# Side-chain replacements in a minibinder against a bacterial CYTH domain

The surface this binder covers is mostly β-strands and the loops around them, mixing hydrophobic patches with many charged side chains. It belongs to a bacterial CYTH domain-containing protein. The binder has 64 residues, folded into three helices and a short C-terminal tail.

Target sequence: MTLKVNFECSKREKVVKNLELKVPLNDYEGCINELEKMSARFECELDQTDTYFRVSSGRLKLRQMADCSELIGYHRANDQSSRLSNYQIMPVSNPSILKQILKETLGVRGLVVKKRYLWLLDNTRIHLDFVKDLGQFIELETVMQHHSIQTATNEHNQIKRRLKICSITPVGESYIDLLIDGFSR

Starting binder: MDQETIRAFERWALANYGEIIPADVYGWYLEFVEDRDGRAPTAEDYAEARELNYAYLAAWPSID

Folding the sequences together gives this model.
């Protein structure tokens, strides 16, 4: 049974700050074993289709899922280390109309189609992503609390160590960049 | 845990902190319970705090 919470309670105007890391997923079964050992909770499986639009600054995409759609705008440096991410998300009730408007006015840069397995531990979202035409990835998103970068950093690094991914070269590029420019790593 | 309790927590958190962020929910729910009941949290309260923390975390926006 899923608890119904009021996500709209934040005064931060839907601006989200996460400490994020993306690495290739080379050993799916090993990763699952480690997640279970740390008592992480499997939450759900998501099928996501992200349509990226051509913009002059940052990234703009429409994410379509089975039960909801979101318009997402963000800027993120392509650092290979763990990094902060700033983004804004707007729920979309009419994704087909919005997609057509943005396609006709901005143009489509490309599509990212993936299956995401969402795991939760403390304040970290752990994504196991199967990205069409690209491969498999682990993504960590640790939510910051009241501007405490240190608390988020400590949790983030502990999870990296427990998942045994500290020695893996992180991917700084978004999936759309990898698909368009080619993933050679 | 019922929706009336969730709404009561949300009102309390907004009154005391002005916002609700998933990373604070676990600790804030335990504070709320102590304030409401005048005693230390029980094992059930800790379990409910975790459930609420994860509900907010699952609903939190994600970009990639």
């Amino acid at each position: 049974m899923t608890l119904k919470v009021n996500f709209e309670c934040s005064k931060r105007e839907k601006v989200v700050k996460n400490l994020e890391l993306k690495v290739p997923l080379n050993d799916y079964e090993g990763c699952i074993n480690e997640l279970e050992k740390m008592s992480a909770r499997f939450e759900c499986e998501l099928d996501q289709t992200d349509t990226y639009f051509r913009v002059s600054s940052g990234r703009l995409k429409l994410r379509q899922m089975a039960d909801c759609s979101e318009l997402i705008g963000y800027h993120r440096a392509n650092d290979q280390s763990s990094r902060l991410s700033n983004y804004q998300i707007m729920p979309v009730s009419n994704p087909s109309i919005l997609k057509q408007i943005l396609k006709e006015t901005l143009g489509v840069r490309g599509l990212v189609v993936k299956k995401r397995y969402l795991w939760l531990l403390d304040n970290t979202r752990i994504h196991l992503d199967f990205v069409k035409d690209l491969g498999q990835f682990i993504e960590l998103e640790t939510v910051m609390q009241h501007h405490s970068i240190q608390t988020a950093t400590n949790e983030h690094n502990q999870i990296k160590r427990r998942l045994k991914i500290c020695s893996i070269t992180p991917v700084g590029e978004s999936y759309i960049d990898l698909l368009i420019d080619g993933f050679s790593r | 845990m019922d929706q009336e309790t969730i709404r009561a927590f949300e009102r309390w958190a907004l009154a005391n902190y002005g916002e609700i962020i998933p990373a604070d929910v676990y600790g804030w729910y335990l504070e709320f319970v102590e304030d409401r009941d005048g005693r230390a949290p029980t094992a059930e309260d800790y379990a409910e705090a975790r459930e609420l923390n994860y509900a907010y975390l699952a609903a939190w926006p994600s970009i990639d």

All structures and binding effects here are a model's predictions, not measurements. Each mutant is built on the current lead and compared with it.

## A23E

Binder A23, in helix 2, rests against target N123 and Q145. Here A23E raises predicted binding, and the mutant becomes the current lead.

The glutamate lies along target V143 through H147 and hydrogen-bonds to the backbone of Q145, H146 and H147. A carboxylate is a good acceptor for exposed backbone NH groups, so it probably anchors this loop in a way a methyl group cannot.

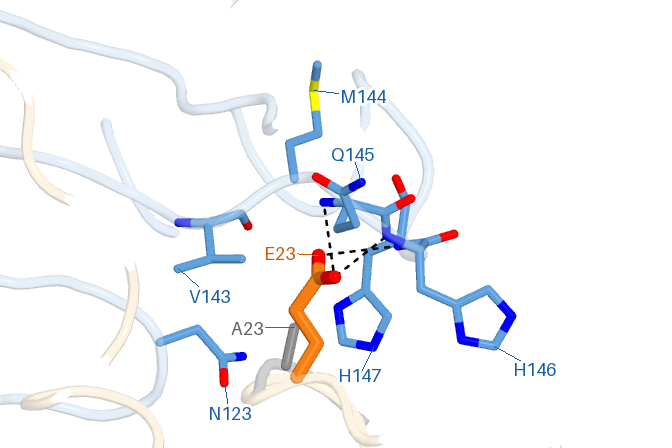
A23E beside target N123 and V143 through H147, with the old side chain gray, the new one orange and target residues blue. Dashes in these pictures mark polar contacts in a single prediction; the description keeps to bonds found in a majority of the models.

## P61K

P61, in the binder's tail, sits against target F7, V16, Y87 and I89, with backbone hydrogen bonds to Y87 and R125. Here is the call for P61K: predicted binding is sharply down.

Lysine keeps F7 and I89 and forms a salt bridge with target E70, but loses V16, Y87 and both hydrogen bonds. A flexible, charged chain seems a poor substitute for a compact ring in this hydrophobic patch.

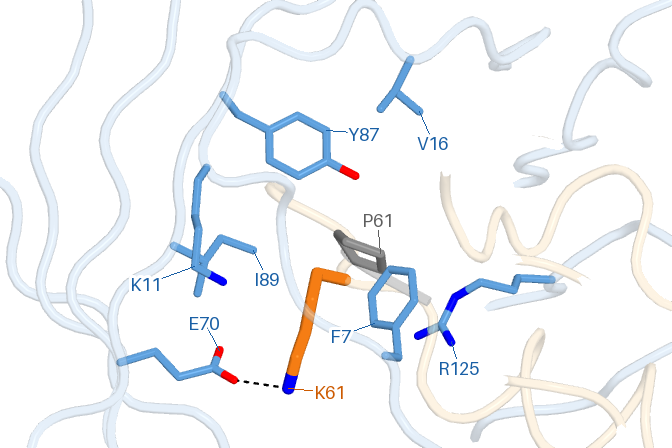
P61K with target F7, V16, E70, Y87 and I89.

## P61W

This mutant puts tryptophan in place of the same proline, amid target F7, V16, Y87 and I89. Predicted affinity for the P61W variant goes down.

The indole retains F7, Y87 and I89 and reaches target C9, but V16 and the backbone hydrogen bonds are gone. Hydrophobicity may explain the milder penalty compared with lysine, while proline's size and rigidity apparently suit the site better than either.

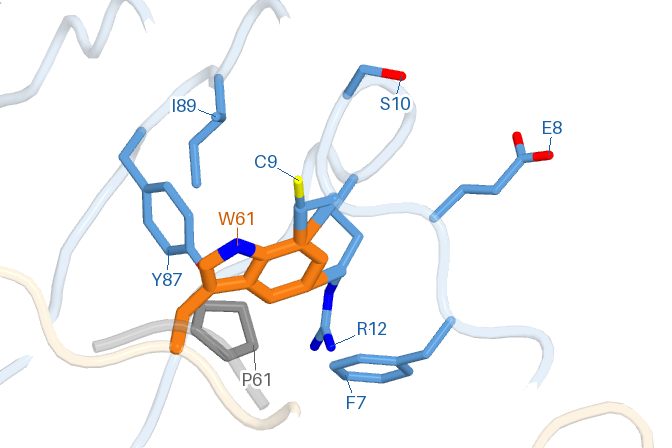
P61W with target F7, C9, Y87 and I89.

## L57K and A58I

In binder helix 3, L57 lies against target L120, N123, T124 and R125, and A58 meets target E43. Given L57K and A58I, the model would expect diminished binding.

Lysine hydrogen-bonds to N123 and touches target V143 but gives up L120, which the isoleucine now contacts. A positive charge near R125 may be unwelcome, though either replacement could be responsible.

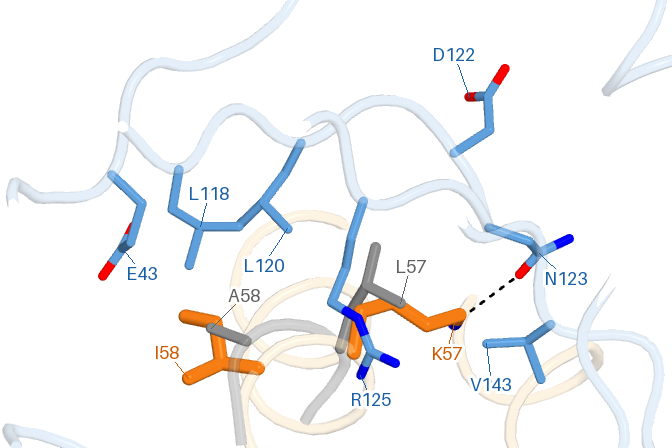
L57K and A58I near target E43, L120, N123, R125 and V143.

## D64Q

The binder's last residue, D64, forms salt bridges with target K22 and R76 but also sits near the negatively charged E139. Here D64Q keeps predicted binding about steady, and the current lead stays.

Glutamine still touches E139 and keeps a backbone hydrogen bond to target R63. Losing the salt bridges may be roughly offset by relief of the repulsion.

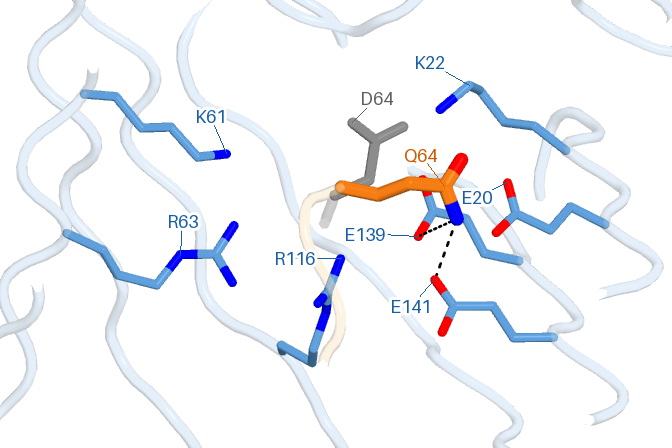
D64Q with target K22, R63, R116 and E139.

## E51F and L52R

On binder helix 3, E51 forms a salt bridge with target R41, while L52 only grazes target L3 and V5. Here is the call for E51F with L52R: computed binding falls steeply.

Phenylalanine leans on R41 without pairing with its charge, and the arginine finds no lasting partner. The binder's N-terminal end also loses contacts with target L3 and K4. The missing salt bridge and a disturbed helix arrangement are both plausible causes.

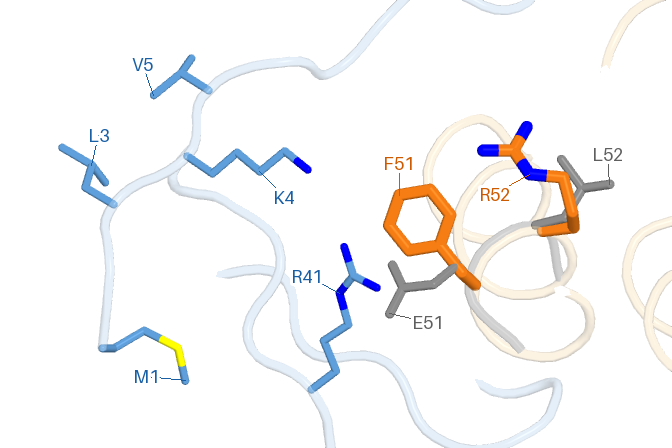
E51F and L52R near target L3, K4, V5 and R41.

## S62N and I63E

In the binder's tail, S62 hydrogen-bonds to target R116 and E141, and I63 nestles against target Y74 and Y87. Predicted affinity for the S62N/I63E variant drops.

Asparagine keeps the bond to R116 but not to E141, and glutamate keeps Y74 but loses Y87. Both replacements also cost a backbone hydrogen bond to target R63. The tail probably fits less snugly, although the blame cannot be divided.

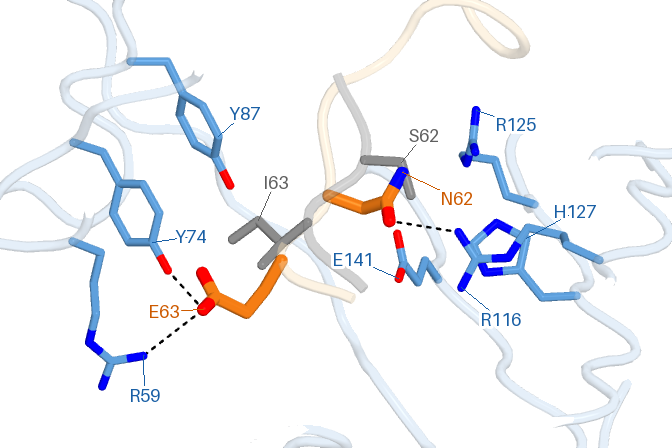
S62N and I63E with target Y74, Y87, R116, H127 and E141.

## Y54Q

Y54, in binder helix 3, covers target R41, L120, L121 and D122 and hydrogen-bonds to the D122 backbone. Given Y54Q, the model would expect greatly diminished binding.

Glutamine preserves that hydrogen bond and the L120 contact, but leaves R41 and L121. The nearby salt bridge from binder E51 to target R41 disappears too. This suggests that the broad aromatic ring supplies something the hydrogen bond alone cannot.

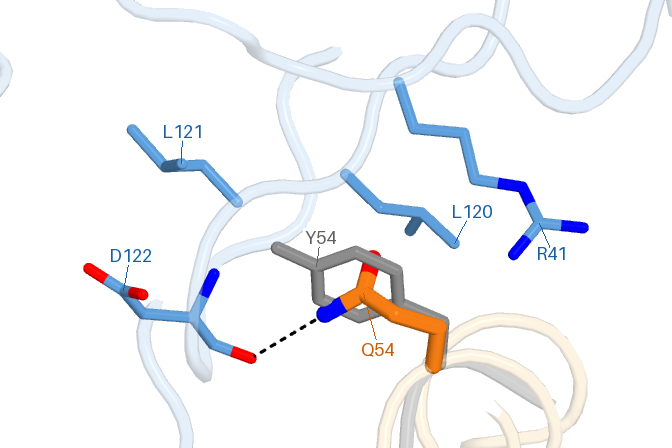
Y54Q with target R41, L120, L121 and D122.

## E10T and R50E

E10, in binder helix 1, touches target N6 and hydrogen-bonds to its backbone. R50, in helix 3, only brushes target R41 in the current lead. Here E10T and R50E lower predicted binding.

Neither new side chain holds a stable target contact, and binder E51 loses its salt bridge. Threonine may be too short to reach N6, and the added acid may be repelled by target D122.

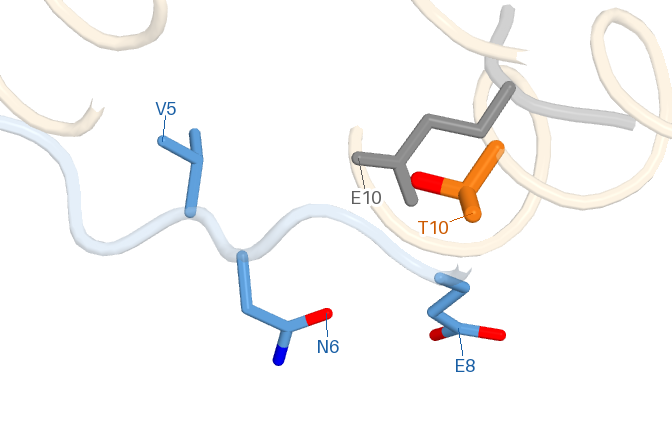
E10T beside target V5, N6 and E8.

## I20T

I20, in the loop before binder helix 2, contacts target C9. Here is the call for I20T: modelled binding is down.

Threonine makes only glancing contact with target N6 and E8, and neighbouring binder I21 leaves target Q145 and H146 for F7. The isoleucine may help position the whole loop.

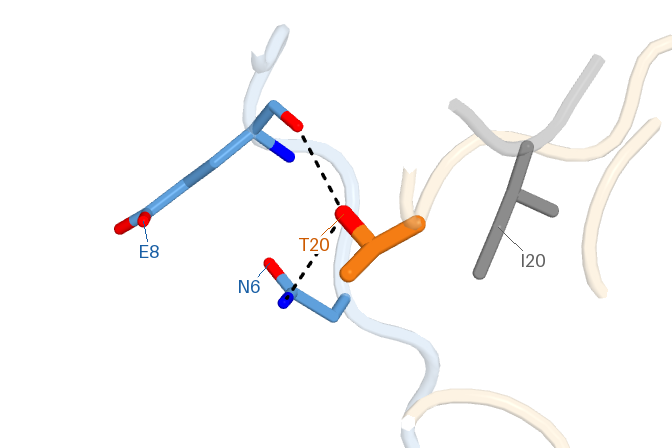
I20T near target N6 and E8, with the old binder superimposed on the new pose.

## I20K and E23A

Binder I20 touches target C9, while binder E23 grips the backbone of target Q145 through H147. Predicted affinity for the I20K/E23A variant goes down.

Lysine hardly reaches target H146. Alanine touches Q145 and H146 but has no side-chain hydrogen bonds to offer. Undoing the earlier A23E gain probably explains at least part of the decline.

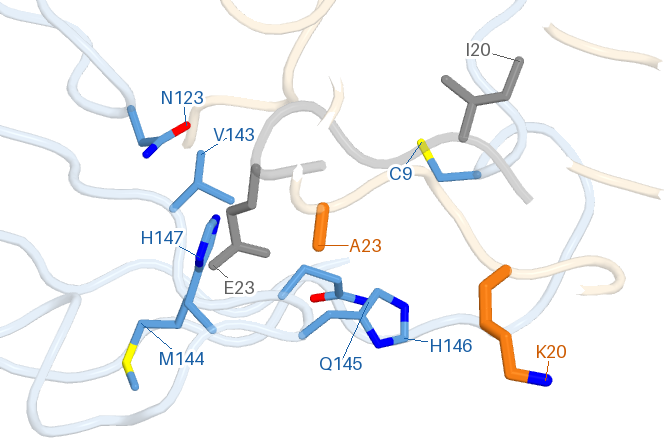
I20K and E23A with target C9, N123 and V143 through H147.

## Y54R and S62G

Binder Y54 spans target R41 and L120 through D122, and binder S62 hydrogen-bonds to target R116 and E141. Given Y54R and S62G, the model would expect much weaker binding.

The arginine loses L120 through D122 and sits against R41, positive against positive. Glycine keeps only a backbone hydrogen bond to target R63. Losing the ring is a likely cause, as with Y54Q, but the missing serine hydroxyl could add to it.

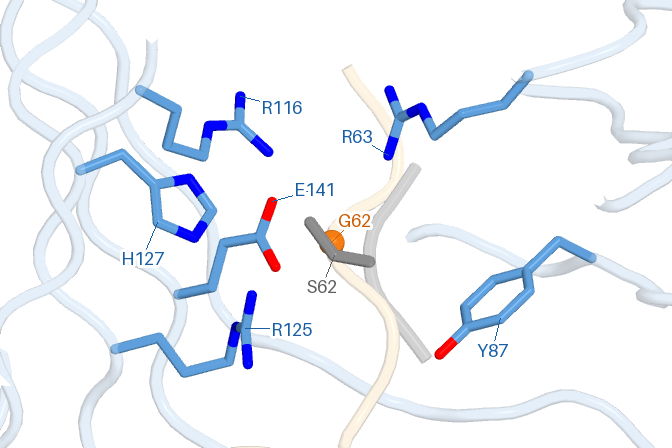
S62G with target R63, R116 and E141.

## I21T and E23D

Binder I21, just ahead of helix 2, rests on target Q145 and H146, and binder E23 bonds to the same loop's backbone. Here I21T and E23D raise predicted binding, and both carry forward into the current lead.

Threonine keeps its predecessor's contacts and adds a hydrogen bond to H146. Aspartate preserves the bonds to the target backbone, and its own backbone now bonds to H147. Together, these short polar residues seem to match the loop more closely.

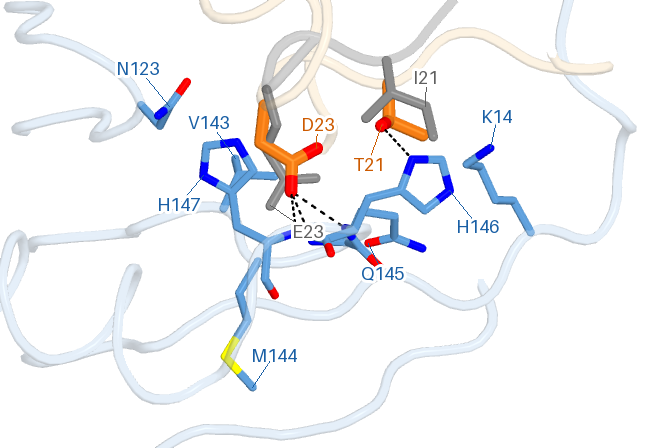
I21T and E23D with target N123 and V143 through H147.

## L14T and A59N

L14, in binder helix 1, touches target C9, and A59, at the end of helix 3, skims target V5, F7 and R125. Here is the call for L14T with A59N: predicted binding is up. This mutant becomes the current lead.

Asparagine settles against F7, while threonine has no persistent target contact. The F7 contact may help, but so small an exchange does not clearly explain the gain or show which replacement provides it.

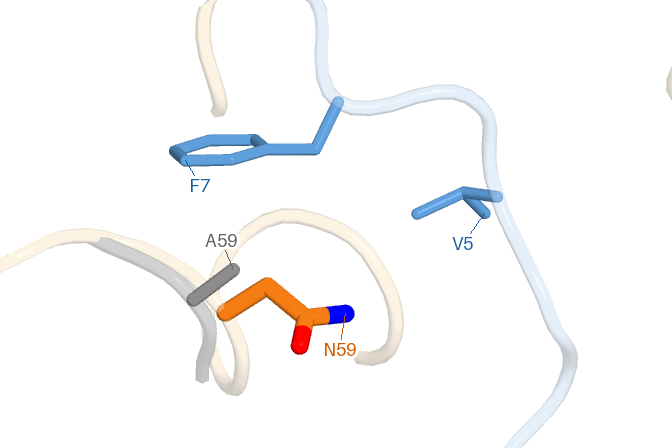
A59N beside target V5 and F7.

## D23L and Y54R

Binder D23 hydrogen-bonds along target Q145 through H147, and binder Y54 covers target R41 and L120 through D122. Predicted affinity for the D23L/Y54R variant plunges.

Leucine stays against the loop but loses all the hydrogen bonds. Arginine touches L120 and forms a salt bridge with target E43, yet again crowds the positive R41. Two apparent anchors are disrupted at once, and the new ion pair seems unable to compensate.

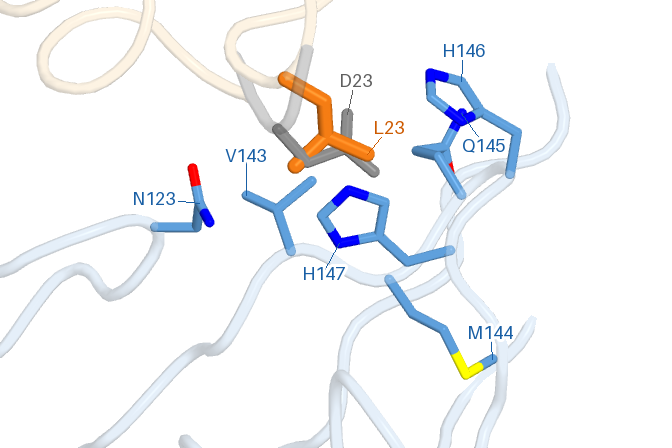
D23L with target N123 and V143 through H147.

## L57E and P61K

Binder L57 contacts target L120 and N123 through R125, and binder P61 now touches target F7, V16 and I89. Given L57E and P61K, the model would expect severely diminished binding.

The binder has no reliable predicted placement, so new contacts cannot be read. Putting charges into both hydrophobic sites is the likely problem. P61K was already very costly alone, which leaves the role of L57E uncertain.

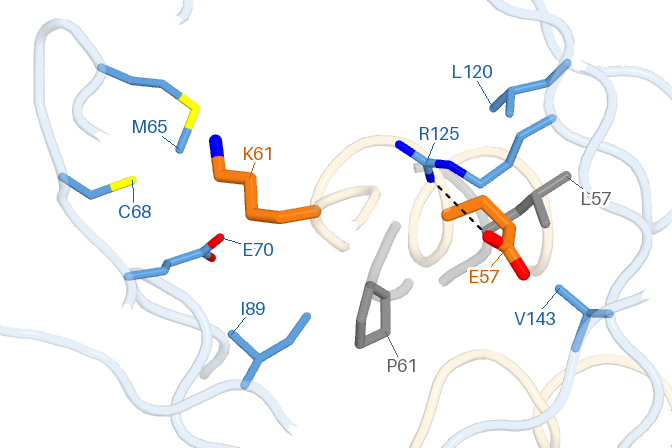
L57E and P61K with target E70, I89, L120 and R125.

## Y54S

This replacement shrinks binder Y54, which lies across target R41 and L120 through D122, to serine. Here Y54S lowers predicted binding.

Serine touches only R41, and the salt bridges from binder R50 to target D122 and binder E51 to target R41 both vanish. Again the ring appears to organize this patch. The contacts do not explain why serine's penalty is milder than glutamine's.

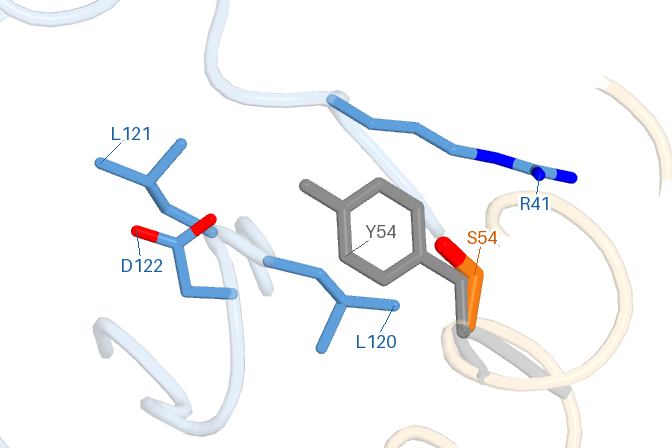
Y54S with target R41, L120, L121 and D122.

## P22R

P22, at the start of binder helix 2, sits against target V143. Here is the call for P22R: predicted binding is far down.

Arginine leaves V143 and scarcely meets target H146, while binder T21 loses its hold on Q145 and H146. Proline suits the first turn of a helix, and probably keeps its neighbours aimed at the target loop.

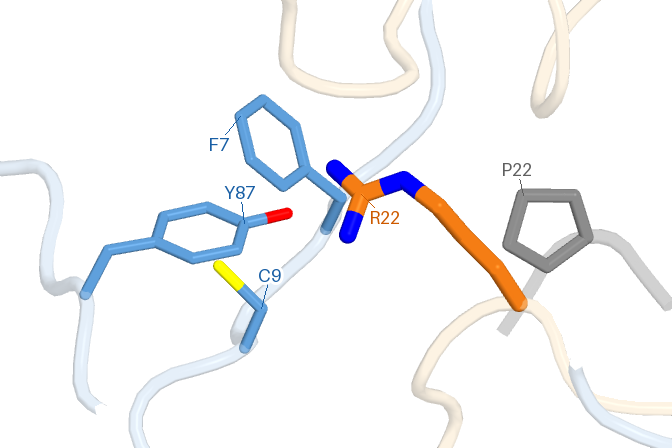
P22R with target F7, C9 and Y87, and the old binder superimposed on the new pose.

## What this target wants from a binder

The best design overall carries L14T, I21T, A23D and A59N relative to the start. Its predicted binding is far stronger, and its interface is modelled with confidence.

Final binder: MDQETIRAFERWATANYGEITPDDVYGWYLEFVEDRDGRAPTAEDYAEARELNYAYLANWPSID

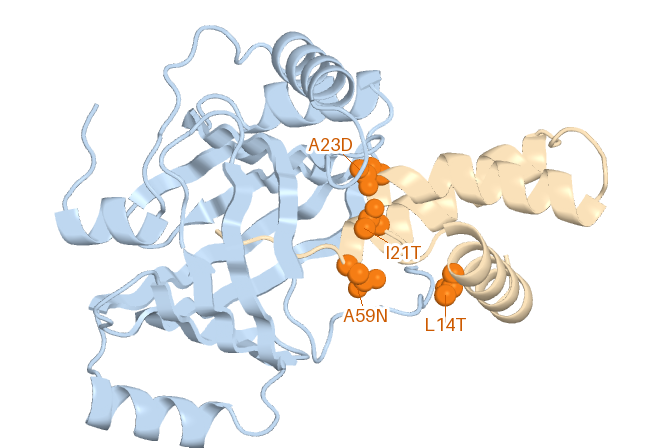
The whole final complex, with the target pale blue, the binder pale orange and side chains that differ from the start as orange spheres.

Against the target's Q145 through H147 loop, the predictions favor an acid at binder position 23 that can bond to the backbone, best as aspartate paired with T21. They also favor keeping binder I20 and P22, which appear to position that segment.

On binder helix 3, they favor the aromatic Y54 over target R41 and L120 through D122. Evidence from paired replacements also supports a hydrophobic L57 and an acidic E51 facing target R41. Binder T14 and N59 are favored as a pair.

In the binder's tail, the predictions favor the compact P61 against target F7, V16 and I89 and, less certainly, a small hydroxyl at 62 and a hydrophobic side chain at 63. Binder W60 is extensively packed but untested, and position 64 tolerates glutamine.

The replacements to avoid, by these predictions, are those that remove the ring at binder 54, the acid at 23 or the prolines at 22 and 61. Trading hydrophobic contacts for charge is also disfavored, even when it creates a new salt bridge.